# Side-chain replacements in a nanobody modelled against an FRG domain-containing protein

Target, an FRG domain-containing protein from Gammaproteobacteria: MNNEINCISDYLTLAPALESDVLLLFRGQGGHFPLHPKIARNDPHQDTTALEKEMLGELSRRLASNSGFTTMSEWDKLAYAQHYGLATRLLDWTTNPLVALWFACSDLDETSDGRVYMIVTTENMFLDAAKDRSPFYLSRTKIWKPNINNSRIASQNGWFTVHRYSKKDNQFVHLGANKEFSNEIISRVVPGNRKAALLKQLDKLGINHEFIYQGVEGTCNYINWMNGIR

Starting nanobody, numbered sequentially along its chain: DVQLVESGGGLVQPGGSLRLSCAASGDIPGGGERGWYRQAPGKQRELVATIIGSGYTQYADSVKGRFTISRDNAKNTVYLQMNSLRPEDTAVYYCNADPVGDLRVPGGYWGQGTLVTVSS

Backbone model:
Amino acid sequence: MNNEINCISDYLTLAPALESDVLLLFRGQGGHFPLHPKIARNDPHQDTTALEKEMLGELSRRLASNSGFTTMSEWDKLAYAQHYGLATRLLDWTTNPLVALWFACSDLDETSDGRVYMIVTTENMFLDAAKDRSPFYLSRTKIWKPNINNSRIASQNGWFTVHRYSKKDNQFVHLGANKEFSNEIISRVVPGNRKAALLKQLDKLGINHEFIYQGVEGTCNYINWMNGIR
Amino acid sequence: DVQLVESGGGLVQPGGSLRLSCAASGDIPGGGERGWYRQAPGKQRELVATIIGSGYTQYADSVKGRFTISRDNAKNTVYLQMNSLRPEDTAVYYCNADPVGDLRVPGGYWGQGTLVTVSS
Repeated sequence: MNNEINCISDYLTLAPALESDVLLLFRGQGGHFPLHPKIARNDPHQDTTALEKEMLGELSRRLASNSGFTTMSEWDKLAYAQHYGLATRLLDWTTNPLVALWFACSDLDETSDGRVYMIVTTENMFLDAAKDRSPFYLSRTKIWKPNINNSRIASQNGWFTVHRYSKKDNQFVHLGANKEFSNEIISRVVPGNRKAALLKQLDKLGINHEFIYQGVEGTCNYINWMNGIR
Repeated sequence: DVQLVESGGGLVQPGGSLRLSCAASGDIPGGGERGWYRQAPGKQRELVATIIGSGYTQYADSVKGRFTISRDNAKNTVYLQMNSLRPEDTAVYYCNADPVGDLRVPGGYWGQGTLVTVSS
């Protein structure tokens, strides 16, 4: 088939070989949107660095009695904030290609084609703990392997890209336009009219709302989906 | 606008070789993945081979060991060397450039196609 994913077998044929020694990171989206973190989606030209530090500081103030949170590193606090929906400079990736496909299909919008993005990683893309001491002062956008501190990171095999604001470019540069990443990103289309069928195939392989979100909310969403309720 | 122009197709005997070329006539934002697909009569278009900036390649099982994709960034050109050709390789071959950074073209850029016929 074209660069389209119509069924799981198409996906396995088009995805990079799973036996490769190269680390592959996958991200599914319900449409063809810029690869931006949430903080940058409204206005990528705004330097939000100071605002983001204030937002994380406000979270820290409100969670001051939570000893688990207060003892976290700045990096771990940022991952925690992302997990609970705070807008951050993190963008979610997974090493599980089926999880990414699920996210490309989960909106069930037959009028919008989804996408699966795949980074074929190189060594210079990864966070260097000796040099990269703060998520707010990176010289380059980096790939980061977070600590496994919640069930969603564990079940989704979650990784991040940590995006920097580029003063040179006066913006957050989305990954598709980032010269350090764009040549190593592969994209595949999920036809909108195939999303429902792909979700059924994924469910038979154990990838569904319950697997993805874990807990009662995930179980309830799964039951709704099983009964044709969005 | 970016145009992809294929060349190198033709008629060849089984066991023969051909080299396909795909030149891009413009700036492809983001560079991205370049590839070859083929469509035999009455069949769906299928992936043949792809290549990205680091040189990482992917091949359909039916062509592994016989076909080689390569890329000349200075000429903005991608090649497909096809060896040990078989009658089932008969198809129209299309090149593709799928730059992630170009949101205007959701399916990427496609060439016009070049016919490869493998027949005695």

All structures and effects on binding described here are computed, not measured.

1. The replacement Q58→I, in the nanobody's CDR2, is predicted to improve binding. The glutamine hydrogen-bonds to the backbone of target L14 and A15, whereas the isoleucine rests against target P16. A nonpolar contact with the proline ring may be worth more than hydrogen bonds that water could equally supply. This design becomes the baseline.

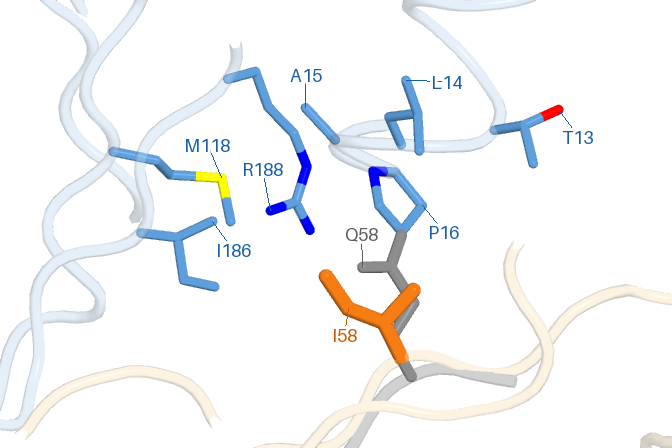
Q58→I beside target L14, A15 and P16, with the old side chain in gray, the new one in orange and target residues in blue. Here and below, any dashes link polar atoms that lie close in one sampled model; the text follows the consensus of the predictions, so the two can differ.

2. With G31→I in CDR1 and I52→V in CDR2, predicted affinity is higher. G31 only grazes target N183, but I31 forms a backbone hydrogen bond to it, while binder G30 loses its bond to target S182. The smaller valine keeps the isoleucine's contacts with target V120, E184 and I186. The gain cannot be assigned to either replacement alone, and both enter the baseline.

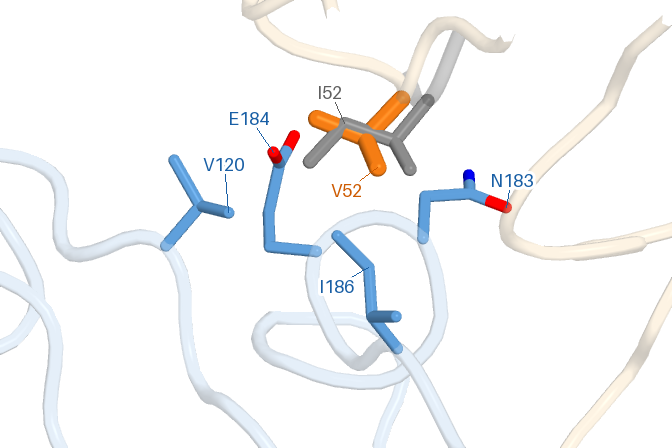
I52→V with target V120, E184 and I186.

3. The design combining E33→D in CDR1 with L103→V in CDR3 is inferior by the score. D33 retains the contact with target I186 and the salt bridge to R188, and V103 lies against target F33 and P34 instead of H32 and P34. Although new contacts form elsewhere, binder G32 and G101 lose backbone hydrogen bonds to target N183 and G176. The shorter side chains may shift both loops, and the baseline is retained.

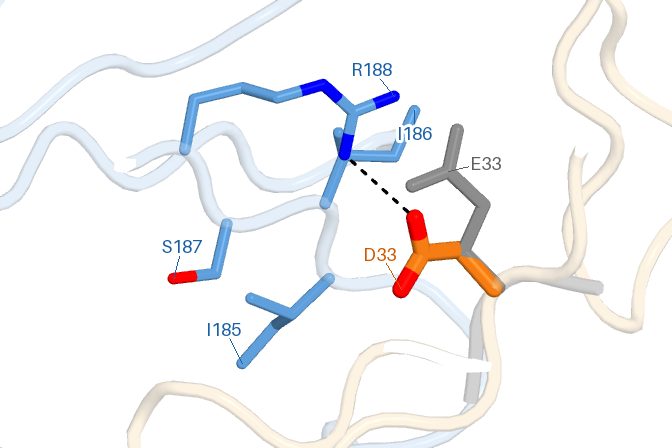
E33→D near target I186 and R188.

4. D98→I, in CDR3, leaves predicted affinity essentially unchanged. In the baseline the aspartate only brushes target N3 and S187, and the isoleucine is similarly remote from these and R188. Binder P106 gains a backbone hydrogen bond to target R115, without evident benefit. Position 98 appears to contribute little here, and the replacement is not kept.

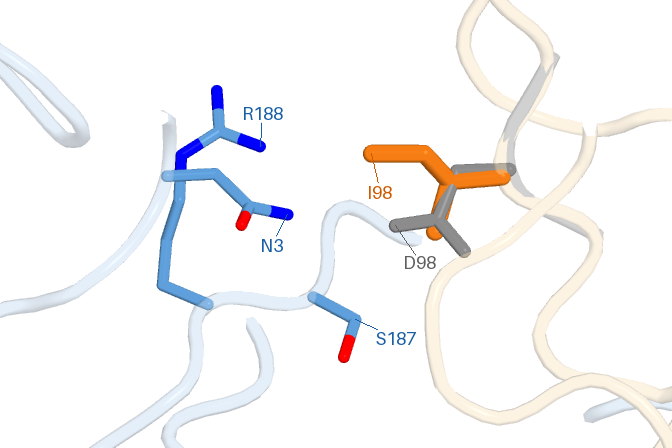
D98→I with target N3, S187 and R188.

5. Y56→S, in CDR2, is predicted to impair binding severely. The tyrosine ring lies against target L24 and V120, whereas serine scarcely reaches target L18, S20 and V120. Framework residue L47 also loses its contact with target L14. Removing the ring probably leaves a hydrophobic patch uncovered, so Y56 stays.

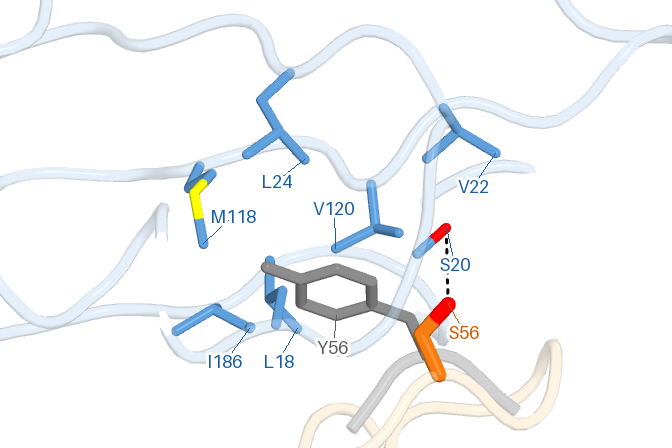
Y56→S with target L18, S20, L24 and V120.

6. Predicted affinity is lower with S54→H, also in CDR2. Histidine preserves both of the serine's hydrogen bonds to target E184 and adds packing against target V120, T122 and E184. These contacts do not explain the decline, although the site may accommodate a small side chain more easily. The baseline keeps serine.

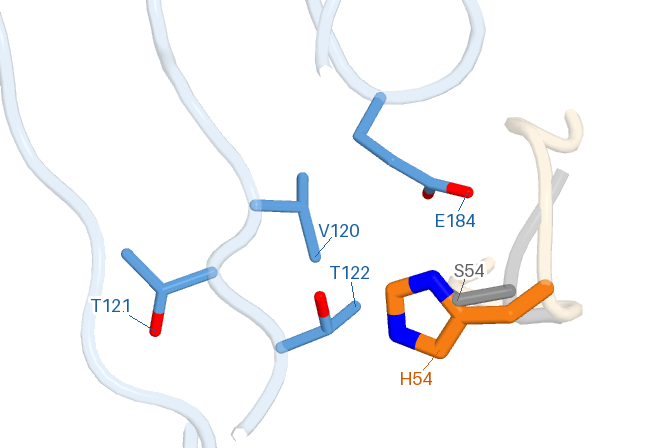
S54→H with target V120, T122 and E184.

7. Together, G32→Y in CDR1 and S54→R in CDR2 give a design that is far inferior by the score. In the baseline, G32 makes a backbone hydrogen bond to target N183, and S54 bonds twice to target E184. The new complex cannot be modelled reliably, so its contacts are unknown. Two bulky residues may crowd this closely fitted stretch, and neither is adopted.

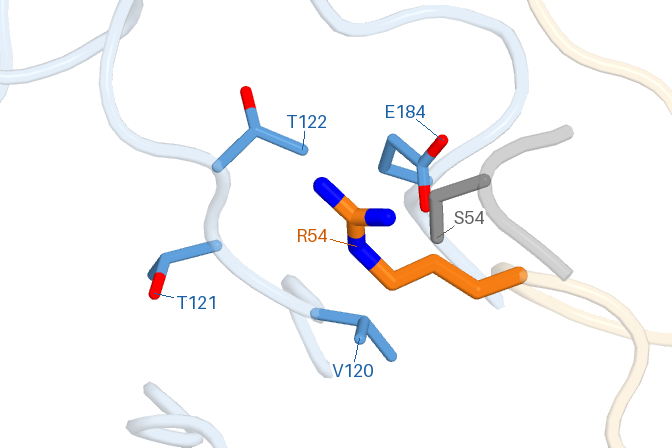
S54→R with target V120, T122 and E184.

8. The pair P29→F in CDR1 and G107→Y in CDR3 is superior by the score. Neither original residue touches the target consistently. F29 now lies against target K179, while Y107 meets target M1 and V189 and hydrogen-bonds to E4. Binder Y56 also gains contact with target I186, though W110 leaves target N2. The two rings plausibly extend the interface, but their separate contributions are unknown. Both join the baseline.

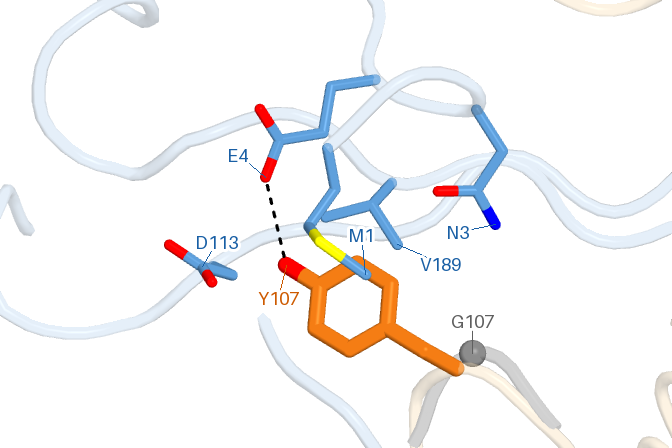
G107→Y with target M1, E4 and V189.

9. When V52→W and G53→R are made together in CDR2, predicted affinity is much lower. Tryptophan keeps target V120 and I186 and reaches P16, L24 and M118. Arginine forms a salt bridge with target E184, but the glycine's backbone hydrogen bond to target N183 disappears. Binder G32 and S54 also lose backbone bonds, to target N183 and E184 respectively. The added bulk seems to displace the loops at a cost the new contacts cannot repay, and the baseline stands.

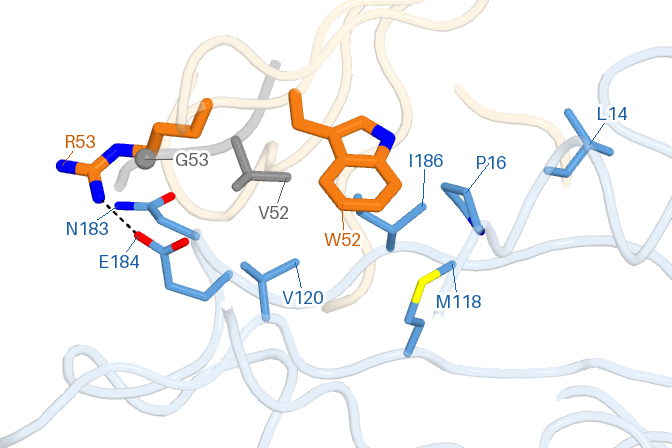
V52→W and G53→R with target P16, M118, V120, N183, E184 and I186.

10. Combining S54→R in CDR2 with L103→Y in CDR3 is predicted to impair binding greatly. R54 keeps only the backbone hydrogen bond to target E184 and forms no salt bridge, despite its complementary charge. Y103 adds target F33 and H174 to the leucine's contacts with H32 and P34. Meanwhile, binder I31 and G32 lose their bonds to target N183. Weakened bonding along target N183 and E184 may be responsible, and both replacements are discarded.

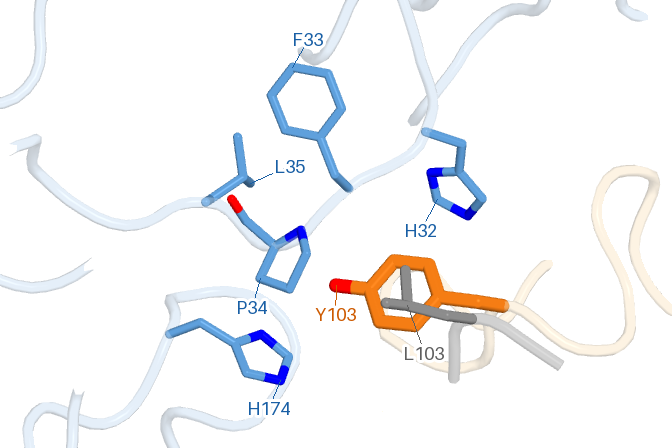
L103→Y with target H32, F33, P34 and H174.

11. A design carrying S54→R and Y56→Q, both in CDR2, is markedly inferior by the score. R54 again holds target E184 through the backbone alone. Y56 covers target L24, M118, V120 and I186 and hydrogen-bonds to the backbone of target P16, whereas glutamine retains only V120. This agrees with the loss of the ring in design 5, but arginine may share the responsibility. The baseline is unchanged.

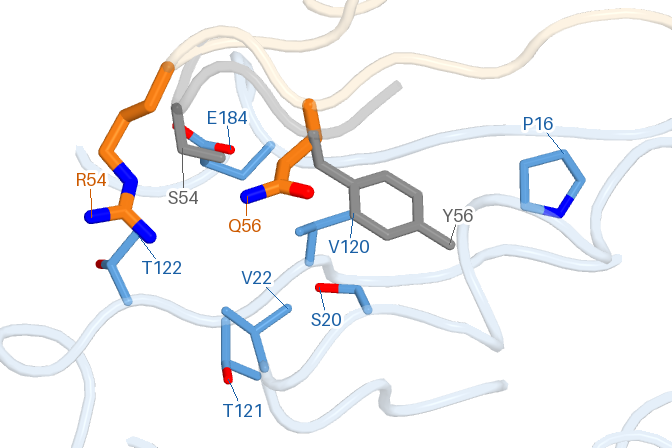
Y56→Q and S54→R with target P16, V120, T122 and E184.

12. E33→L in CDR1, together with I58→L in CDR2, lowers predicted affinity. L33 makes no persistent contact, giving up target I186 and the salt bridge to R188. L58 keeps target P16 and adds L14. Binder R34 gains hydrogen bonds to the target backbone, but binder I31 and Y56 lose theirs to the target. The missing salt bridge is a plausible cause, although this design does not isolate it. Neither replacement is carried forward.

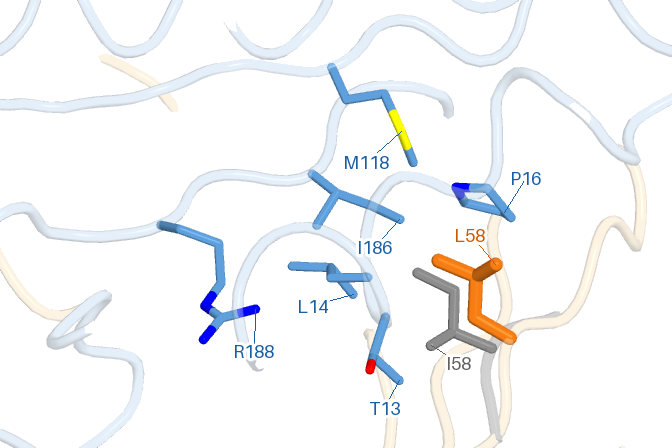
I58→L with target L14 and P16.

13. On its own, E33→M in CDR1 is predicted to impair binding. Methionine cannot pair with target R188 and only skims target N183, I185 and I186. Binder Y56 also loses its contacts with target P16 and I186. The acidic group therefore appears to matter, and design 3 hints that the glutamate's length may too. E33 remains.

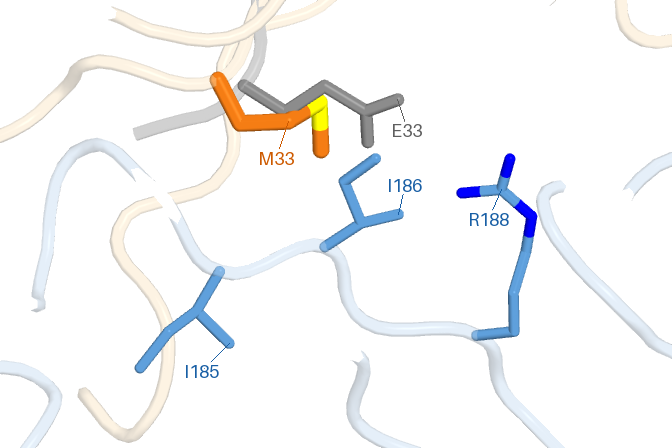
E33→M with target I185, I186 and R188.

14. G30→L in CDR1 and V52→L in CDR2 yield a design about level with the baseline by the score. G30 is barely in reach of target S182 and N183, whereas L30 settles against target A177 and K179. L52 keeps the valine's contacts with target V120, E184 and I186. Binder F29 loses target K179, and binder Y56 loses target P16 and I186, so gains and losses may cancel. The baseline is retained.

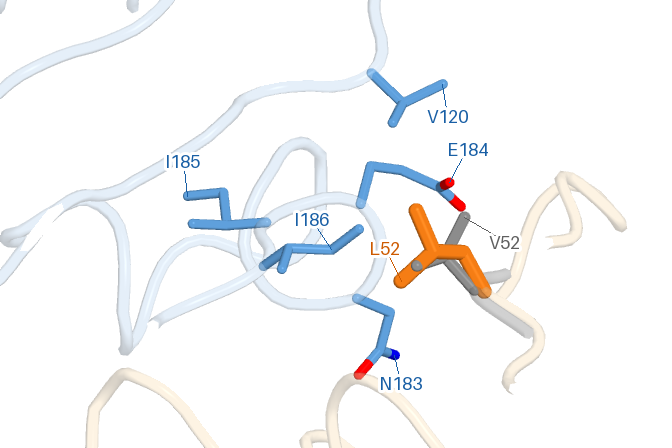
V52→L with target V120, E184 and I186.

The best design overall is design 8, which carries P29→F, G31→I, I52→V, Q58→I and G107→Y. Its interface is modelled with confidence, and its predicted affinity is much higher than that of the starting nanobody.

Final sequence: DVQLVESGGGLVQPGGSLRLSCAASGDIFGIGERGWYRQAPGKQRELVATIVGSGYTIYADSVKGRFTISRDNAKNTVYLQMNSLRPEDTAVYYCNADPVGDLRVPYGYWGQGTLVTVSS

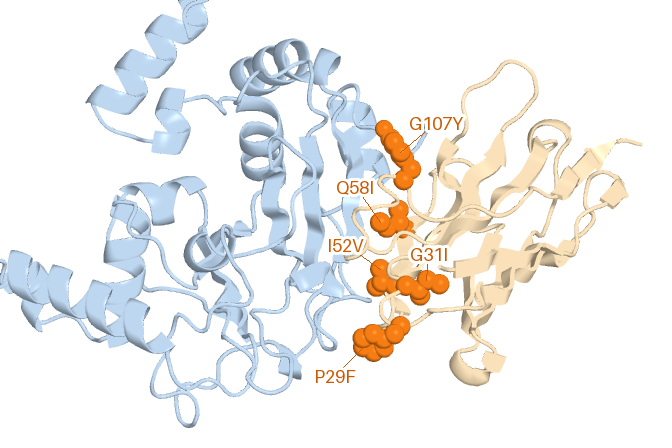
The whole final complex, with the target in pale blue, the binder in pale orange and side chains that differ from the start as orange spheres.

The predictions favor a binder that covers the target's hydrophobic patch at L24, M118, V120 and I186 with an aromatic residue at 56, supported by a modest aliphatic residue at 52. Beside this patch, isoleucine at binder 58 suits target P16, and glutamate at binder 33 suits target R188. Target N183 and E184 appear best met by backbone hydrogen bonds and small residues, namely binder G32, G53 and S54. In CDR3, binder V100, G101 and L103 maintain contact around target Y117, G176 and P34. Aromatic residues at binder 29 and 107, tested only as a pair, are favored for reaching target K179 and the N-terminus.

The predictions disfavor removing the ring at binder 56, neutralizing 33 or enlarging 54. Bulky residues at 32 and 53, and tryptophan at 52, also warrant caution, although each was tried only in combination. Additional contacts offer no predicted advantage in these designs when they cost hydrogen bonds to target N183 and E184.